Engineer: The target is a bacterial SRPBCC family protein: MSIHFEHSILVPQSPDDVFATLDDFSATPKWLERCTGIEKLEPGPNSEGQALRYSYLEHGRAGVMEGRISVREPGRRLSMIYVDKMMQVTVDFRMALHNDGTELTHAVTIEPKTFFARLFSPMLRRQLPKQTVGAMEKLRGYLASISMKA

The starting binder is a nanobody, numbered sequentially along its chain: QVQLVESGGGLVQAGGSLRLSCAASGRTDSIYANGWFRQAPGKERESVAAINLRTGETHYADSVKGRFTISRDNSKNTVYLQMNSLKPEDTAVYYCAAFRNLVLFGLNASAYWGQGTQVTVSS

This is the structural model for those sequences.
């Protein structure tokens, strides 16, 4: 059974500026809690199929998920899929022009891969909305901070 | 930290029974769920049974349903796997796993593993 949640916010930055921030994986740890890095495993410009390594720290323990860019439509959509032995996580961002700013929609889908992982579905269903909303508020603050310096 | 020690493995004739134990020590109040896994020679590790320690909910691999039972003794911080009607195909090293509370990207990192105990079922 998959677990899905999406959340939308309005930000004053343009869709191109929002996309550029999300497309800069070196900046992700500055706004996404628990993320310690996203490494590109192949050189060159970002493109669909770009292999990624997502690193995180949780309760003092480091971990890694393998991933890739699954959708990349500059100024409109950026999506990544991350996997480990227990689950697949799809991270999706959609941007639409709203007045002079952006309506930013973030969707997260979790697919447990083992029956052992499915035991945790009730906890994941409870936590995913909280973490998704929290991440979006951190991203809002980050976008504001870099726009003021420009 | 959580340490897990499996015991109760051994050699048994087909149709026999064994009871595996998994004793937990350390910060055991943080454990949310336990599972049993097994690995036969030349095969990948597979899930056998799991128990949610908060709800008591259990799950089993199809190959062991009706023959194996996972349970817990709260007073001893010990999880058991009762294995009945054993078959040669059940021969493997059996591993206990313990899971702390989960976060989105932390499921695999939250697990603690024991060293394993050998189960051999002769025909």
């Amino acid at each position: 059974m998959s677990i899905h949640f999406e959340h939308s916010i309005l930000v004053p930055q343009s869709p191109d500026d929002v996309f550029a921030t999300l497309d800069d994986f070196s900046a992700t740890p500055k706004w996404l809690e628990r993320c310690t890095g996203i490494e590109k495993l192949e050189p060159g410009p970002n493109s669909e199929g770009q292999a990624l390594r997502y690193s995180y720290l949780e309760h003092g323990r480091a971990g890694v998920m393998e991933g890739r860019i699954s959708v990349r439509e500059p100024g409109r959509r950026l999506s990544m899929i991350y996997v480990d032995k227990m689950m697949q996580v799809t991270v999706d961002f959609r941007m639409a022009l709203h007045n002079d700013g952006t309506e930013l929609t973030h969707a997260v889908t979790i697919e447990p891969k083992t029956f052992f992982a499915r035991l945790f579905s009730p906890m994941l269903r409870r936590q995913l909305p909280k973490q998704t909303v929290g991440a979006m508020e951190k991203l809002r603050g980050y976008l504001a901070s870099i726009s003021m310096k420009a | 930290q959580v340490q897990l020690v499996e015991s109760g493995g051994g050699l048994v004739q087909a149709g026999g029974s064994l009871r595996l134990s998994c004793a937990a020590s350390g910060r055991t109040d943080s454990i949310y769920a336990n599972g049993w896994f097994r690995q036969a020679p030349g095969k990948e590790r597979e899930s056998v049974a799991a128990i949610n320690l908060r709800t008591g909910e259990t799950h089993y691999a199809d190959s062991v349903k009706g023959r194996f039972t996972i349970s817990r003794d709260n007073s001893k911080n010990t999880v058991y796997l009762q294995m009945n009607s054993l078959k040669p195909e059940d021969t493997a090293v059996y591993y206990c796993a313990a899971f702390r509370n989960l976060v989105l990207f932390g499921l695999n990192a939250s697990a603690y593993w024991g060293q394993g105990t050998q189960v051999t079922v002769s025909s």

Analyst: All structures and outcomes here are computed predictions, plausible but unmeasured.

Engineer: The first mutant pairs A33E in CDR1 with N108V in CDR3. Is it predicted to bind better than our baseline, the starting design?

Analyst: The baseline has no reliable pose, so the old residues' contacts are unknown. The mutant is predicted to be a poorer binder. It cannot be placed confidently either, leaving the loss unexplained, and both replacements are dropped.

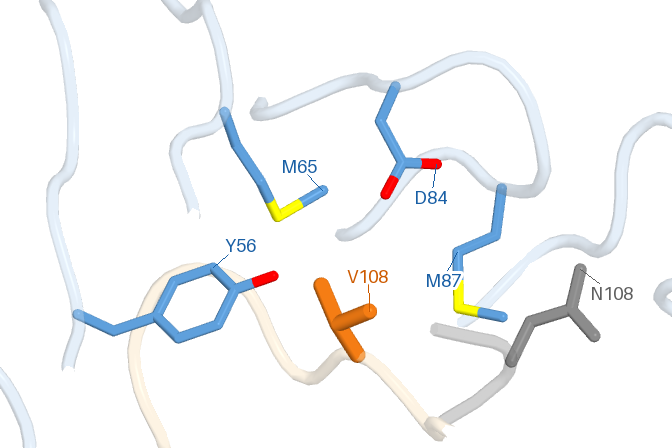
N108V, with the old binder overlaid on the new pose, shows the old side chain in gray, the new in orange, and target Tyr56, Met65, Asp84 and Met87 in blue. Here and below, any dashes link polar atoms that lie close in one sampled model; a bond that most other predictions lack is treated as absent in the text.

Engineer: Would L104V with A111S, both in CDR3, disrupt binding?

Analyst: No, predicted binding looks undisturbed. Shortening leucine and adding a hydroxyl to alanine are mild changes, and the pose remains uncertain. The baseline stays.

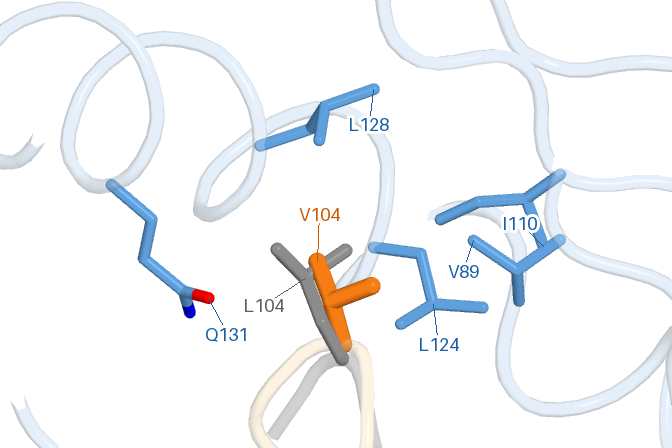
L104V is shown with target Val89, Ile110, Leu124, Leu128 and Gln131.

Engineer: Imagine changing only CDR3's Val103, with V103Y. How would affinity compare?

Analyst: Expected affinity is roughly unchanged. The much larger aromatic side chain brings no dependable pose, and valine stays.

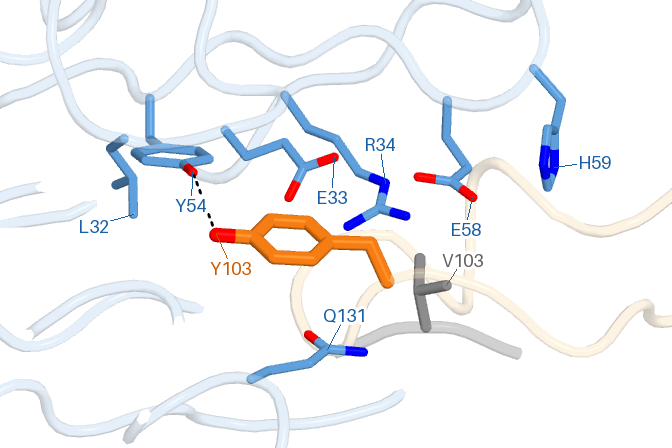
V103Y is shown with target Arg34, Tyr54, Glu58, His59 and Gln131.

Engineer: What do I51P in CDR2 and Y112K in CDR3 do to the strength of the complex?

Analyst: They are predicted to weaken it, so neither is kept. Proline may distort the backbone, and lysine trades an aromatic ring for a charge, but there are no trustworthy contacts to implicate either.

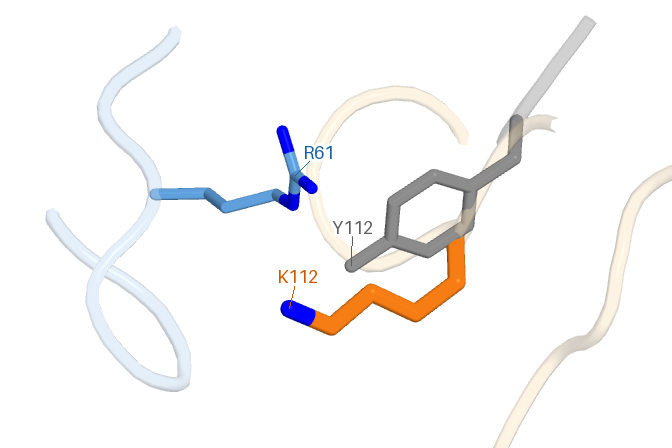
Y112K is shown with target Arg61.

Engineer: Do L102V and G106R, both in CDR3, leave the target bound more firmly?

Analyst: No, about as firmly in the model. The binder's placement is still unresolved, and neither carries forward.

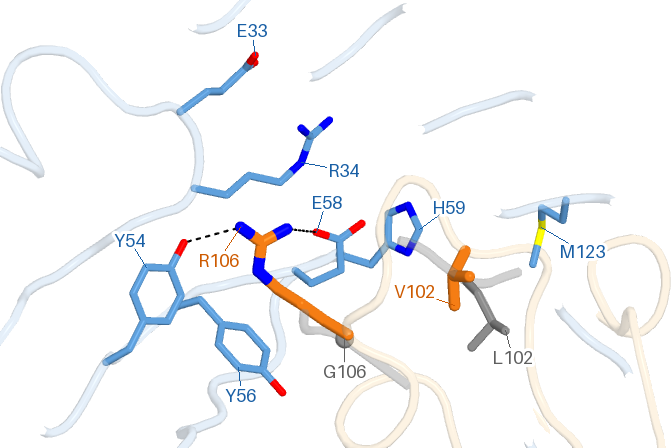
G106R and L102V are shown with target Arg34, Tyr56, Glu58, His59 and Met123.

Engineer: Is the mutant with F105L and L107Y, in the same loop, a better binder than the baseline?

Analyst: No, they are predicted to be on par. Both positions remain bulky and largely hydrophobic, and no clear pose emerges. The starting design remains the baseline.

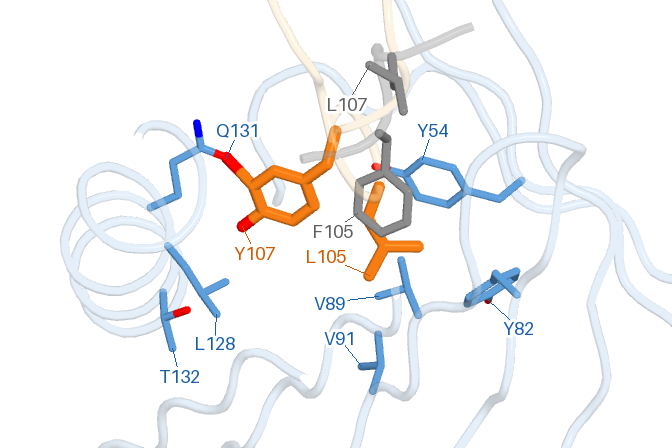
F105L and L107Y are shown with target Tyr54, Tyr82, Val89, Val91 and Leu128.

Engineer: Would Y112F in CDR3 disrupt binding?

Analyst: No, computed binding looks undisturbed. The hydroxyl seems to matter little here, though that is weak evidence without a settled pose. Tyr112 stays.

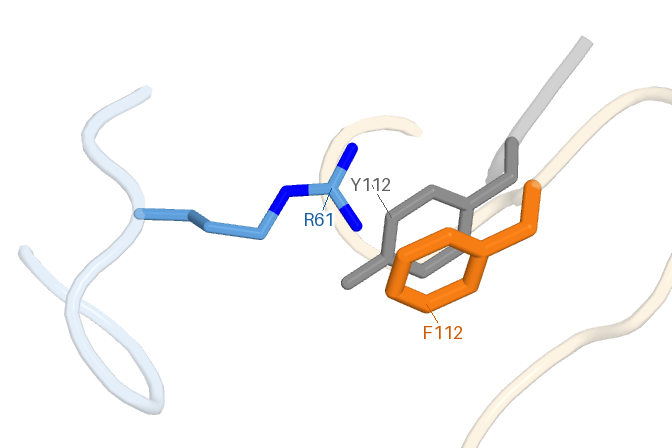
Y112F is shown with target Arg61.

Engineer: Suppose the binder carries A33V in CDR1 and A109N in CDR3, where neither alanine has known contacts. How would its affinity compare?

Analyst: Predicted affinity is higher, and there is now a confident pose. Binder Val33 rests against the target's helical Phe116, Leu119 and Phe120. Binder Asn109 lies against target Arg61 on a strand, making a backbone hydrogen bond to it and another bond to the backbone of target Ala62. Valine probably fills out the hydrophobic contact while asparagine secures the strand, but their contributions cannot be separated. This mutant becomes the baseline.

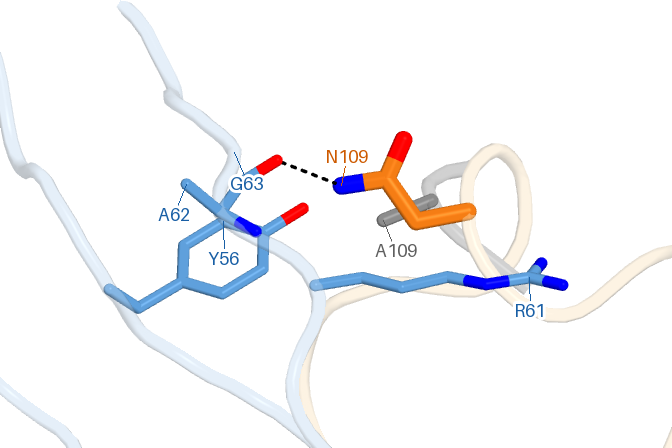
A109N is shown with target Tyr56, Arg61, Ala62 and Gly63.

Engineer: In this baseline, CDR1's Tyr32 touches target Phe120 and Met123 and hydrogen-bonds to the Met123 backbone, while CDR3's Val103 meets target Glu58. What do Y32W and V103R do to the complex?

Analyst: They weaken it in the prediction, and the pose becomes uncertain again. Arginine might seem a good partner for glutamate, but no salt bridge can be established. Tryptophan lacks tyrosine's hydroxyl and may fit poorly, although either replacement could be responsible. Both are dropped.

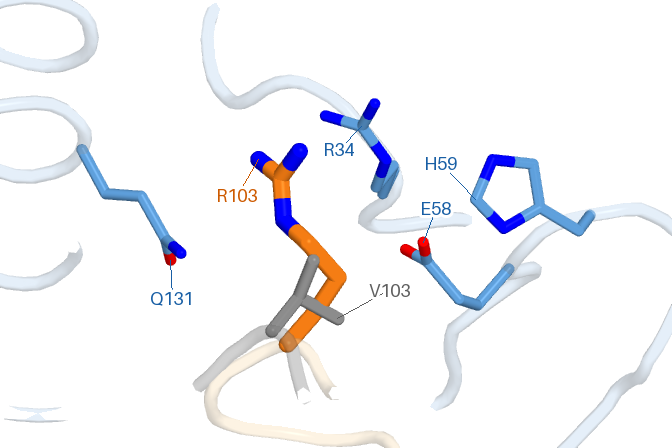
V103R is shown with target Arg34, Glu58, His59 and Gln131.

Engineer: In CDR2, Ala50 sits against target Phe116 and Ile51 grazes target Leu119. Do A50T and I51Q leave the target held more firmly?

Analyst: No, less firmly by prediction, with no reliable placement. Threonine may crowd the phenylalanine, or losing isoleucine may unsettle the binder's own packing, which would also fit the earlier I51P mutant. The baseline stands.

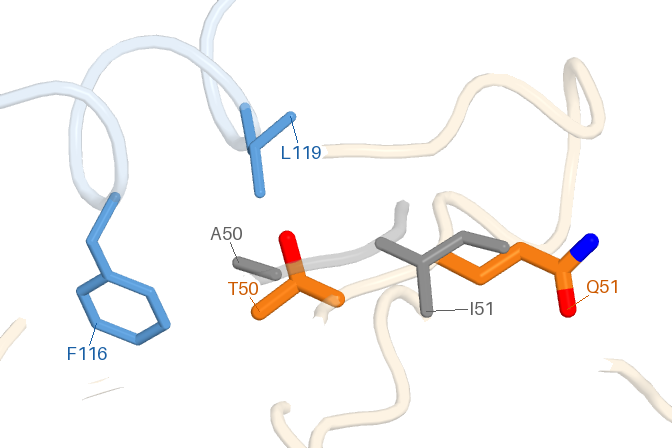
A50T and I51Q are shown with target Phe116 and Leu119.

Engineer: In CDR3, Phe99 contacts target Phe116 and Phe120, and Asn108 contacts target Met86. Does F99Y with N108D make a better binder?

Analyst: Yes, it is predicted to be the better binder and becomes the baseline. Tyr99 keeps both phenylalanine contacts and also reaches target Met86. Asp108 lies against target Asp84, Lys85 and Met86, while binder Phe105 loses target Tyr56. The added packing may outweigh repulsion between the two aspartates, but neither replacement earns the credit alone.

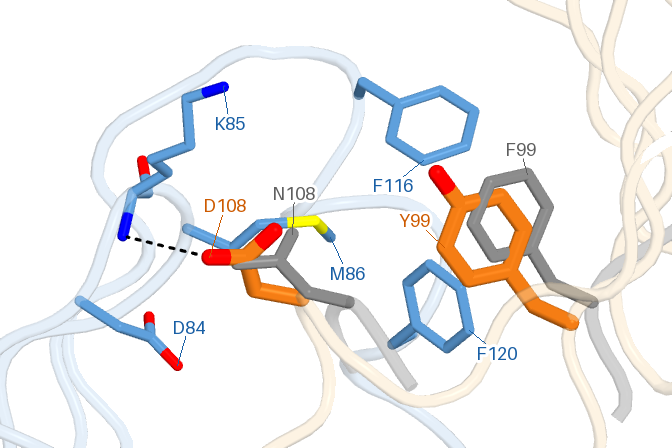
F99Y and N108D are shown with target Asp84, Lys85, Met86, Phe116 and Phe120.

Engineer: Binder Tyr99 now touches target Met86, Phe116 and Phe120, while CDR3's Leu102 only brushes target Glu58, His59, Met123 and Gln131. Would Y99L with L102G disrupt binding?

Analyst: No, the pair greatly enhances predicted binding, and both carry forward. Leu99 keeps the phenylalanines but loses Met86. Gly102 makes backbone hydrogen bonds to target Arg34 and His59. Elsewhere, binder Phe37, Ala97 and Asn101 gain contacts with target Met86, Phe116 and Met123 respectively, and binder Phe105 loses target Met65. Trading a loosely engaged side chain for flexible glycine plausibly lets the loop's backbone approach its polar partners.

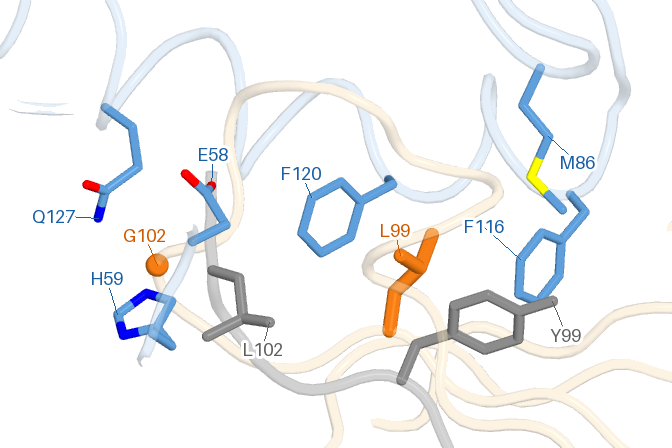
L102G and Y99L are shown with target Glu58, His59, Met86, Phe116, Phe120 and Gln127.

Engineer: CDR1's Gly35 lightly touches target Phe116, and CDR3's Gly106 makes a backbone hydrogen bond to target Tyr56. How would affinity compare with G35V and G106L?

Analyst: Expected affinity is far lower, and the model no longer places the binder confidently. Valine may intrude on the space Phe116 occupies, or leucine may alter the loop's shape. An earlier mutant with arginine at 106 was neutral, though it had no defined pose to lose, so the blame remains open. Both glycines stay.

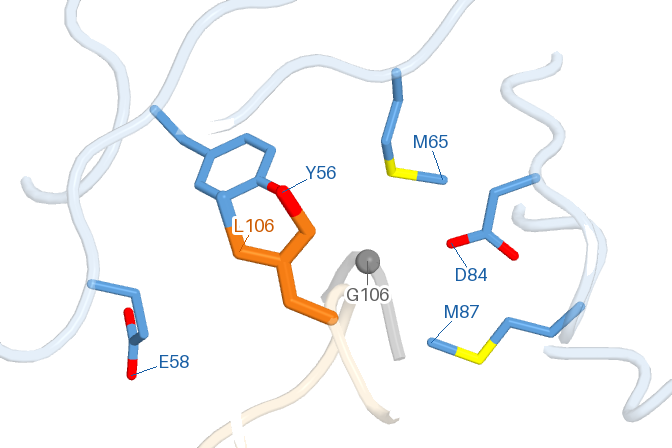
G106L is shown with target Tyr56, Glu58, Met65, Asp84 and Met87.

Engineer: Binder Leu99 rests on target Phe116 and Phe120. What does L99Y alone do to the strength of the complex?

Analyst: It is predicted to strengthen it, giving a new baseline. Tyr99 touches the same two phenylalanines, and its ring probably suits them better. Binder Tyr32 regains its hydrogen bond to the target's Met123 backbone, and the binder's own His59 gains target Phe116. Binder Phe37 loses target Met86, and binder Ser47 and Ala50 lose target Phe115.

Restoring tyrosine also isolates L102G, now the only difference from the baseline before Y99L and L102G. That large predicted gain therefore traces to glycine, with leucine carried along despite being the poorer choice.

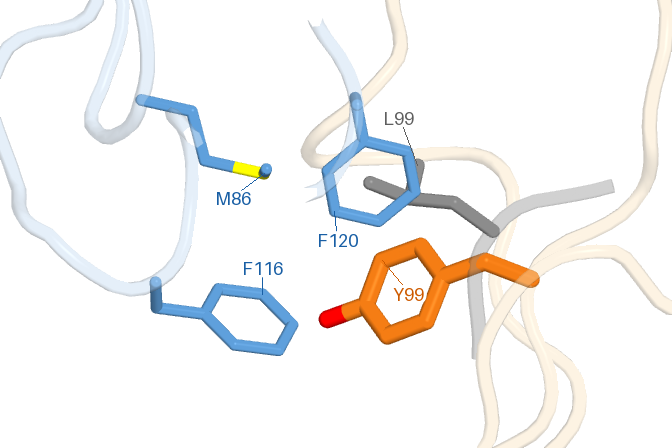
L99Y is shown with target Met86, Phe116 and Phe120.

Engineer: Binder Tyr32 has that hydrogen bond and lies against target Phe120 and Met123. Does Y32F leave the target bound more firmly?

Analyst: No, less firmly in the prediction. Phe32 keeps both packing contacts but cannot make the hydrogen bond. Binder Leu107 gains target Met123, and binder Asn109 hydrogen-bonds to target Tyr56, without making up the difference. Since only the hydroxyl is removed, the lost bond is the likely cause. Tyr32 stays.

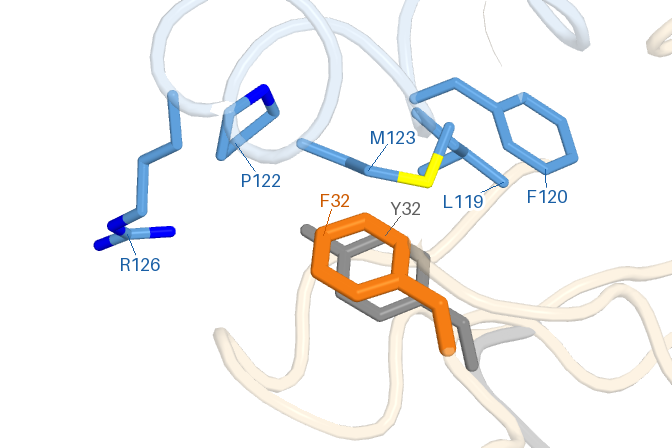
Y32F is shown with target Leu119, Phe120, Pro122, Met123 and Arg126.

Engineer: Binder Tyr99 contacts target Phe116 and Phe120, and its neighbor Arg100 both touches and hydrogen-bonds to His59 in a target loop. Is the mutant with Y99M and R100N a better binder?

Analyst: No, it is predicted to be a far poorer one and is set aside. Met99 still reaches both phenylalanines, but Asn100 loses the histidine and only skims target Phe120. Binder His59 also loses target Phe116. Binder Ser47 and Leu107 gain target Phe115 and Met87 respectively, and binder Leu104 makes a backbone hydrogen bond to target Glu58. Losing the aromatic ring, arginine's long reach, or both probably outweighs those additions.

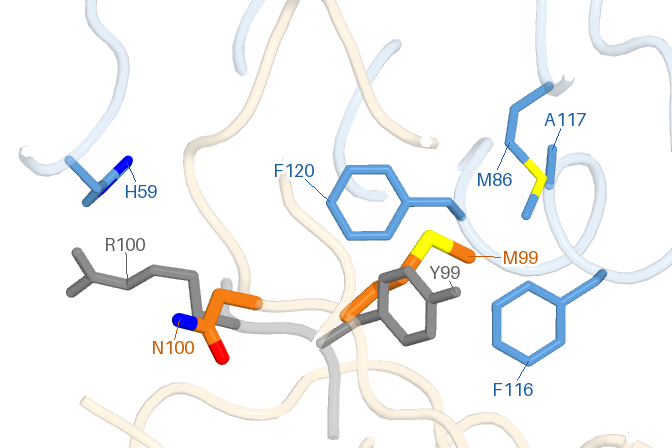
Y99M and R100N are shown with target His59, Met86, Phe116, Ala117 and Phe120.

Engineer: CDR2's Thr58 grazes target Leu119, and CDR3's Tyr112 lies against target Arg61. Would T58D with Y112L disrupt binding?

Analyst: Yes, predicted binding suffers, and neither is kept. Asp58 still only grazes Leu119, and Leu112 scarcely reaches Arg61, while binder Asp108 comes against the like-charged target Asp84. A flat aromatic ring probably suits arginine better than leucine does. That fits the neutral Y112F and the poorer mutant containing Y112K, but neither has a reliable pose, and Asp58 may contribute here.

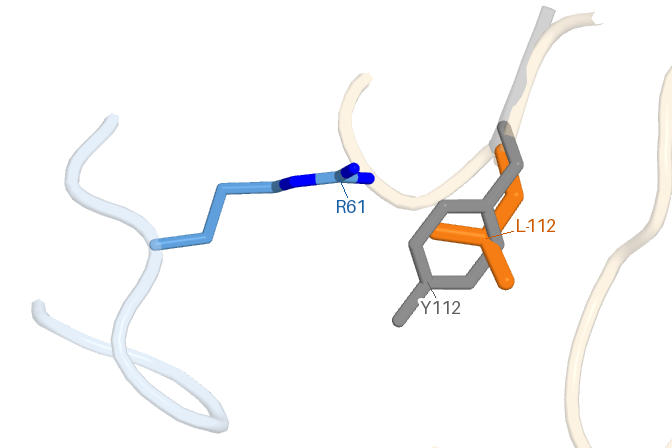
Y112L is shown with target Arg61.

Engineer: Which design is best overall?

Analyst: The baseline reached with L99Y, which is predicted to bind far better than the start. It carries A33V, F99Y, L102G, N108D and A109N: QVQLVESGGGLVQAGGSLRLSCAASGRTDSIYVNGWFRQAPGKERESVAAINLRTGETHYADSVKGRFTISRDNSKNTVYLQMNSLKPEDTAVYYCAAYRNGVLFGLDNSAYWGQGTQVTVSS

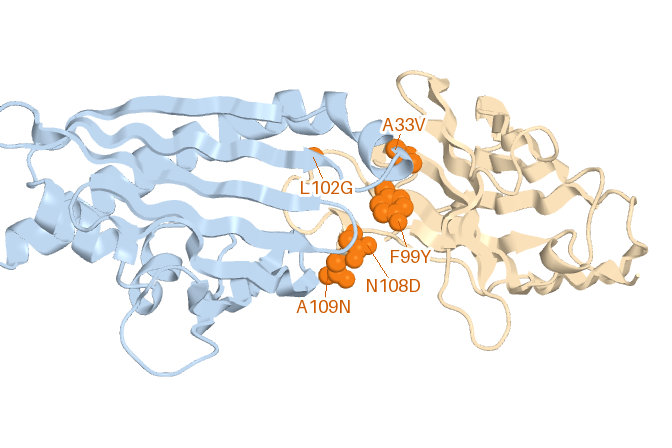
The whole final complex shows the target in pale blue and the binder in pale orange, with side chains that differ from the start as orange spheres.

Engineer: What does this target want from a binder?

Analyst: The predictions favor hydrophobic cover for the target's helical Phe116, Leu119, Phe120 and Met123. On the binder, the clearest preferences are tyrosine at 99 over leucine, probably for its ring, and tyrosine at 32, whose hydroxyl reaches the target backbone. Binder Val33, Phe37, Ala50 and His59 add to that cover. Binder Leu104 sits among target Ile110, Leu124 and Leu128, with binder Phe105 on target Val89 and binder Leu107 on target Met86 and Phe120, though no mutant shows these three to be essential.

Along the target's polar stretch from Glu58 to Ala62, the predictions favor glycine at binder position 102, although its hydrogen bonds are not among the final model's contacts. Paired replacements give more tentative support to binder Arg100 reaching target His59, binder Asn109 hydrogen-bonding to the strand, and an aromatic residue at 112 against target Arg61. Binder Asp108 is accommodated despite the nearby target Asp84, which does not show that its charge helps.

The predictions argue against removing the hydroxyl at binder position 32 or the ring at 99. With less certainty about the individual cause, they also disfavor a charge at 33 or 103, added bulk at 35, 50 or 106, replacing Ile51, shortening Arg100, and losing the ring at 112.